Target, Cupin type-2 domain-containing protein: MMLLMRIDRWDVRRDGPLSEAALQRKLQALGYQVTARTYSSGSASPTCTDSKERIEAVVHGLVKVSIDGEAAILTAGDVVYVPRGAVRRVEVVGTNSAHCLEAVYQTDEDEVA

Starting antibody Fv, numbered sequentially along each chain: VH: EVQLVESGGGLVQPGGSLRLSCAASGFTVSKYFIHWVRQAPGKGLEWVAGITISNGLTYYADSVKGRFTISADTSKNTAYLQMNSLRAEDTAVYYCARIDGSKGNAFAYWGQGTLVTVSS VL: DIQMTQSPSSLSASVGDRVTITCRASQDVSFFSAWYQQKPGKAPKLLISWDDELASGVPSRFSGSGSGTDFTLTISSLQPEDFATYYCQQYRSPPWTFGQGTKVEIK

All structures and binding effects here are computed predictions, not measurements.

## Step 1: light S33F

Light Ser33, in CDR-L1, has no steady contact with the target. Under S33F, predicted binding is better, and this design becomes the parent.

The phenylalanine makes no steady contact either, but the heavy chain's contacts shift. Heavy Lys31 and Tyr32 engage target Tyr105, and the backbone of heavy Lys103 hydrogen-bonds to target Glu53, while heavy Phe33 and Asn105 stop resting against target Leu30. The benefit is probably indirect, perhaps from a bulkier side chain changing how the loops sit.

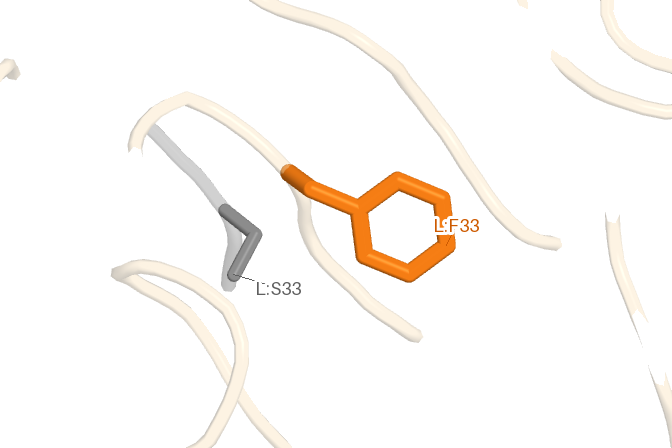
Light S33F, with the old side chain gray and the new one orange; target residues, blue in close-ups, are too distant to appear here. Each close-up shows one of several predicted models, with close polar atoms joined by dashes; the text counts only contacts that most of the models share.

## Step 2: heavy K31N

Heavy Lys31, in CDR-H1, forms a salt bridge with target Glu111 and a backbone hydrogen bond to target Tyr105. K31N yields a binder predicted to grip the target far less firmly than the parent, so lysine stays.

Asparagine touches target Gln106 and hydrogen-bonds to target Asp108, but the salt bridge is gone. A short, neutral side chain seems a poor replacement for a long, positive one beside this acidic stretch.

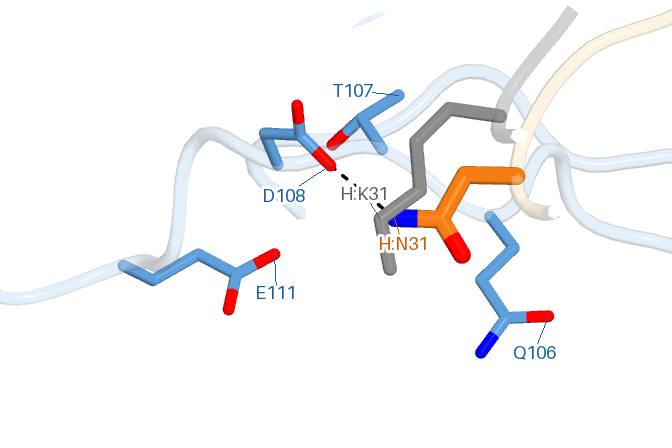
Heavy K31N with target Gln106, Thr107, Asp108 and Glu111.

## Step 3: heavy N55D + heavy K103H

Heavy Asn55, in CDR-H2, hydrogen-bonds to the backbone of target Tyr32. Heavy Lys103, in CDR-H3, lies against target Tyr81 and bonds through its backbone to target Glu53. The predictions flag N55D + K103H as a possible large loss of affinity, and the pair is dropped.

The complex cannot be modelled with confidence, so there are no new contacts to read. Aspartate lacks asparagine's hydrogen-bond donor, but this step cannot separate the two substitutions.

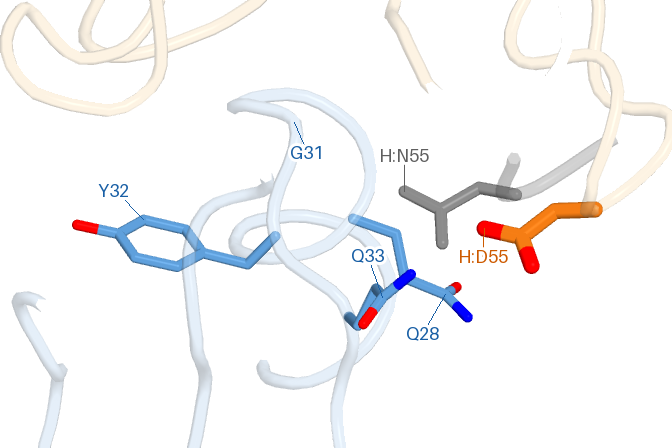
Heavy N55D with target Gln28, Gly31, Tyr32 and Gln33.

## Step 4: heavy K103H

Now only heavy Lys103, the partner of target Glu53 and Tyr81, is replaced. Predicted affinity after K103H stands far below that of the parent, which is kept.

Again no reliable binding arrangement emerges, leaving the cause unclear. In this parent, histidine alone is enough for a large loss, so step 3 says little about N55D.

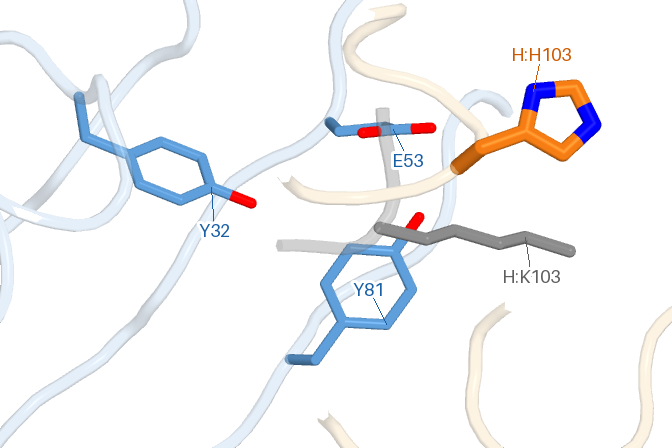
Heavy K103H with target Tyr32, Glu53 and Tyr81.

## Step 5: heavy N105P

Heavy Asn105, in CDR-H3, hydrogen-bonds to the backbone of target Leu30, at the end of a helix. N105P is predicted to be favorable for binding and is carried forward.

Proline trades that bond for nonpolar contact with Leu30, which heavy Phe33 also regains. Hydrogen bonds form from the heavy Gly104 backbone to target Glu53 and from light Ser30 to target Asp8, although the contacts gained in step 1 disappear. The compact ring probably suits the leucine and may also steady the loop.

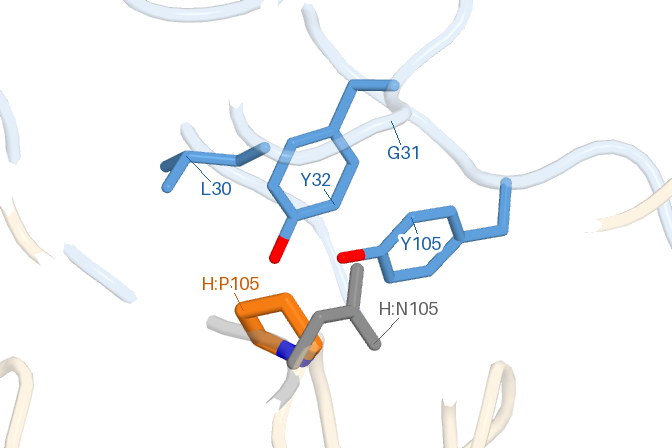
Heavy N105P with target Leu30, Gly31, Tyr32 and Tyr105.

## Step 6: light F31Y

Light Phe31, in CDR-L1, sits against target Arg6, Ile7, Asp8 and Tyr81, all on strands. From what the model says, F31Y likely diminishes binding greatly, and it is discarded.

Tyrosine keeps Arg6 and Ile7 but loses the other two. Light Ser30 also lets go of target Asp8, and light Trp50 loses its hydrogen bond to target Tyr81. A new salt bridge from light Glu53 to target Arg6 does not compensate. The site seems to have little room for an added hydroxyl.

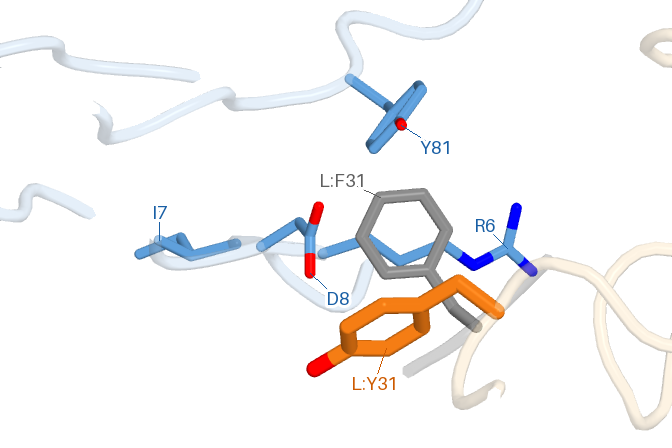
Light F31Y with target Arg6, Ile7, Asp8 and Tyr81.

## Step 7: heavy K31Q

Heavy Lys31 now lies along target Gln106, Asp108 and Glu111, still with its salt bridge to Glu111. Under K31Q, computed binding is much worse, and the parent stands.

The model cannot place this variant confidently on the target. Glutamine is longer than asparagine but just as uncharged, so the two results together suggest that lysine's positive charge matters.

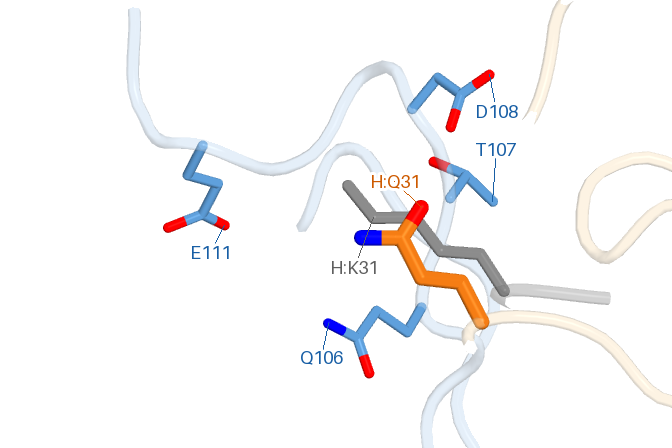
Heavy K31Q with target Gln106, Thr107, Asp108 and Glu111.

## Step 8: heavy S54Q

Heavy Ser54, in CDR-H2, hydrogen-bonds to target Gln33. S54Q yields a binder expected to hold the target about as firmly as the parent, and serine is retained.

Glutamine preserves the bond, lies against Gln33 and reaches the backbone of target Gln106. The extra contacts bring no clear benefit, perhaps because ordering a long, flexible side chain offsets them.

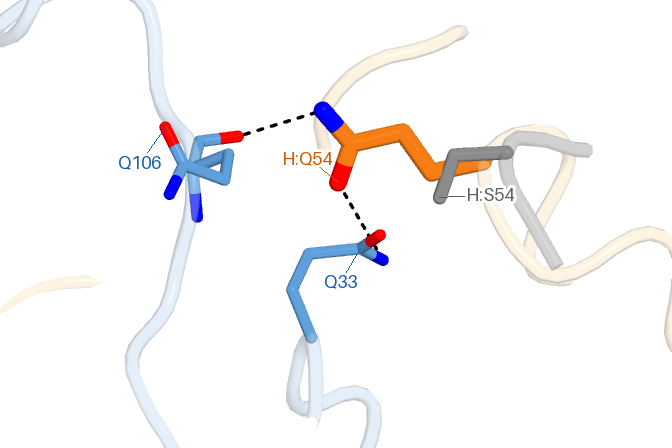
Heavy S54Q with target Gln33 and Gln106.

## Step 9: heavy Y32H

Heavy Tyr32, in CDR-H1, rests on target Thr107 and hydrogen-bonds to the backbone of target Asp108. The model flags Y32H as a possible affinity loss, so it is not kept.

Histidine bonds to target Tyr105 instead. The salt bridge from heavy Lys31 to target Glu111 disappears, as does a hydrogen bond from heavy Asn55 to target Gln33. The smaller ring may support this part of the interface less well.

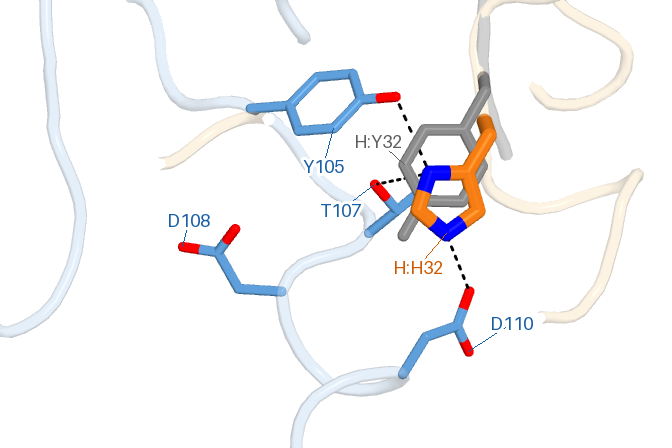
Heavy Y32H with target Tyr105, Thr107, Asp108 and Asp110.

## Step 10: heavy F33M + heavy K103H

Heavy Phe33, in CDR-H1, covers target Leu30 and Gly31, while heavy Lys103 now only grazes target Glu53 and Tyr81. Modelled affinity after F33M + K103H stands above that of the parent, and both substitutions are carried forward.

Methionine extends the coverage to target Ala29, its flexibility perhaps suiting the helix end. Histidine settles against target Arg84, and heavy Ser102 hydrogen-bonds to that arginine, while heavy Asn55 loses its bonds to target Tyr32 and Gln33. Neither substitution can take the credit alone. The contrast with step 4 suggests that histidine depends on its surroundings, which now include heavy Pro105 and Met33.

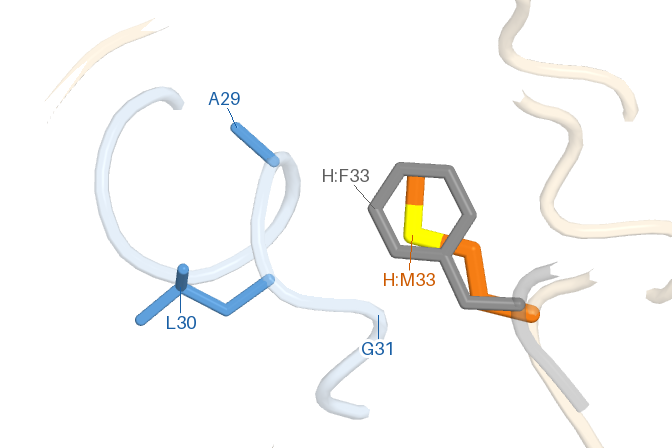
Heavy F33M with target Ala29, Leu30 and Gly31.

## Step 11: heavy P105L

Heavy Pro105 sits against target Leu30. P105L is predicted to be strongly unfavorable for binding, and proline stays.

No dependable model of the complex results. Since leucine is also nonpolar, proline's advantage probably lies in its small size or its constraint on the backbone.

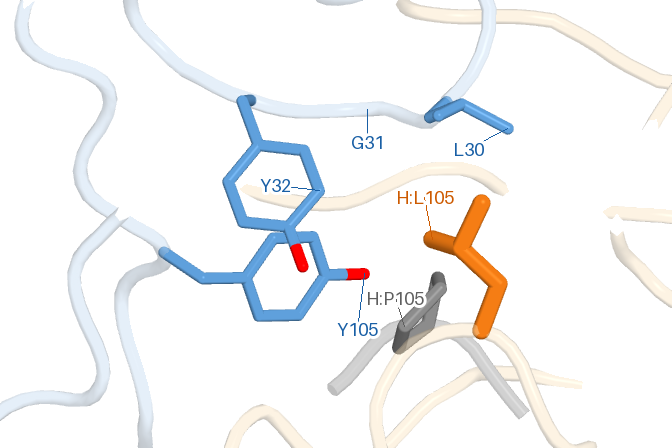
Heavy P105L with target Leu30, Gly31, Tyr32 and Tyr105.

## Step 12: heavy Y32H

In the current parent, heavy Tyr32 still rests on target Thr107. According to the model, Y32H likely diminishes binding here too, and is set aside.

This time histidine keeps the Thr107 contact. Heavy Met33 gains a backbone hydrogen bond to target Tyr105 but leaves target Leu30, and heavy His103 leaves target Arg84. The lost contacts differ from those in step 9, but both cases suggest that tyrosine helps position other residues.

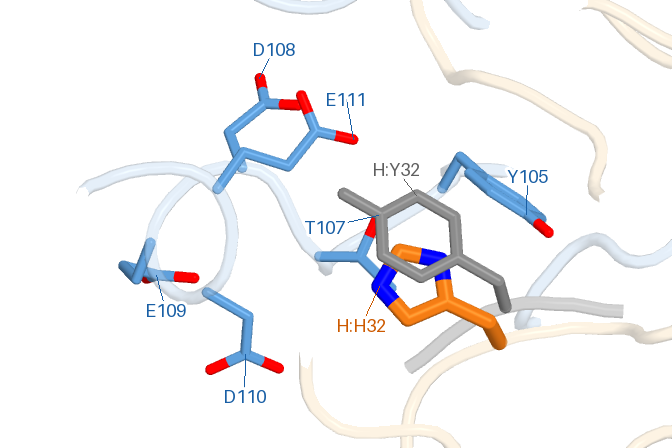
Heavy Y32H with target Tyr105 and Thr107 through Glu111.

## Step 13: light F31M + light Y91R

Light Phe31 contacts target Arg6, Ile7, Asp8 and Tyr81, and light Tyr91, in CDR-L3, contacts target Leu30. Under F31M + Y91R, predicted binding is far worse, and neither is adopted.

Methionine keeps phenylalanine's partners, and arginine stays against Leu30, adding a hydrogen bond to its backbone. However, heavy Met33 loses Leu30, heavy His103 loses target Arg84, and light Ser30 loses its bond to target Asp8. Putting a charge beside the leucine may be costly, but so may giving up either aromatic ring.

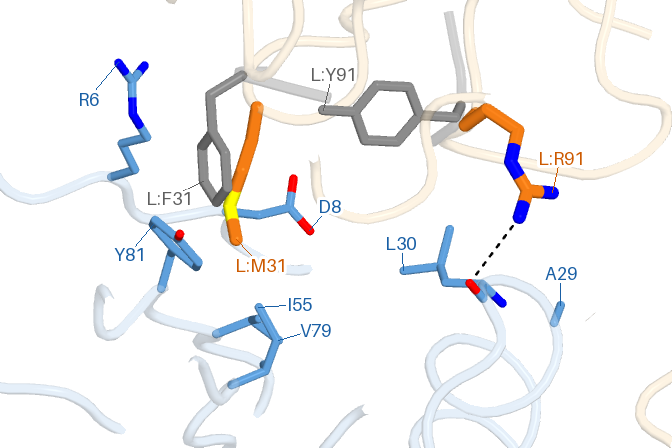
Light F31M + light Y91R with target Arg6, Asp8, Ala29, Leu30, Ile55, Val79 and Tyr81.

## Step 14: heavy T52N + light P94L

Heavy Thr52, in CDR-H2, only brushes target Gln28, Gly31 and Gln33. Light Pro94, in CDR-L3, lies against target Ala29. T52N + P94L yields a binder predicted to grip less firmly than the parent, which is unchanged.

Asparagine remains marginal and leucine still meets Ala29, but heavy Met33 and His103 again part from target Leu30 and Arg84, respectively. The fit may have shifted, though the contacts do not show which substitution is responsible.

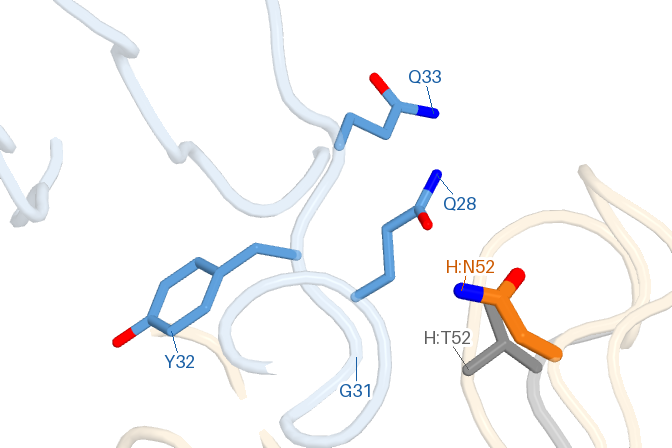
Heavy T52N with target Gln28, Gly31, Tyr32 and Gln33.

## Step 15: heavy H103F

Heavy His103 lies against target Arg84. The predictions flag H103F as probably making no difference to affinity, and histidine is retained.

Phenylalanine makes the same contact. In this parent, a flat ring beside the arginine appears sufficient, without histidine's polar atoms.

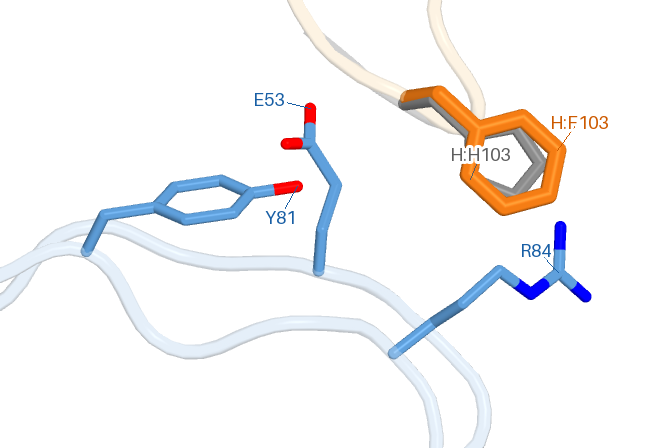
Heavy H103F with target Glu53, Tyr81 and Arg84.

## The final design

The best design comes from step 10 and carries light S33F + heavy N105P + heavy F33M + heavy K103H. Its interface is confidently modelled, and its predicted binding is far better than that of the starting antibody.

Final sequence: VH: EVQLVESGGGLVQPGGSLRLSCAASGFTVSKYMIHWVRQAPGKGLEWVAGITISNGLTYYADSVKGRFTISADTSKNTAYLQMNSLRAEDTAVYYCARIDGSHGPAFAYWGQGTLVTVSS VL: DIQMTQSPSSLSASVGDRVTITCRASQDVSFFFAWYQQKPGKAPKLLISWDDELASGVPSRFSGSGSGTDFTLTISSLQPEDFATYYCQQYRSPPWTFGQGTKVEIK

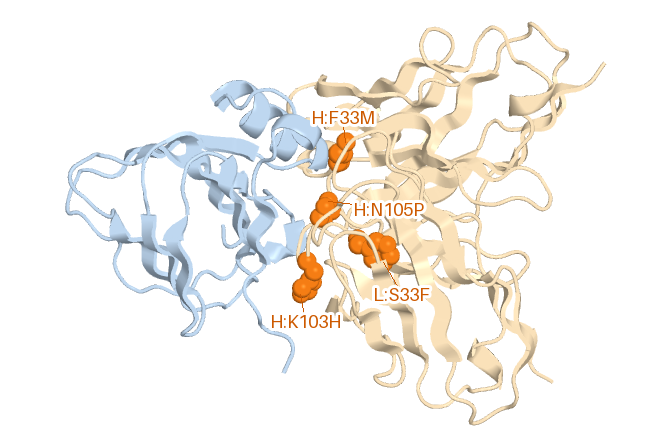
The whole final complex, with the target pale blue, the binder pale orange and the side chains that differ from the start as orange spheres.

## What this target wants

Around target Ala29, Leu30 and Gly31, the predictions favor close nonpolar contact, supplied by heavy Met33 and Pro105 and light Phe32, Tyr91, Pro94 and Trp96. Heavy 105 does best with proline and poorly with leucine. Behind the interface, light 33 prefers phenylalanine to serine.

On the strands bearing target Arg6, Ile7, Asp8 and Tyr81, they favor phenylalanine over tyrosine at light 31. Light Trp50 lies alongside, and light Asp28, Asp52 and Arg92 form nearby salt bridges, though none of these was varied.

Along target Gln106 to Glu111, they favor positively charged lysine at heavy 31 and tyrosine at heavy 32, and argue against neutral amides at the first and histidine at the second. Beside target Arg84, histidine or phenylalanine serves at heavy 103 with heavy Pro105 and Met33 present, whereas histidine fares badly without them. Heavy 54 accepts serine or glutamine opposite target Gln33.

The pairs light F31M + light Y91R and heavy T52N + light P94L are also disfavored. Throughout, extra hydrogen bonds alone do not ensure better predicted binding, especially when existing contacts elsewhere are lost.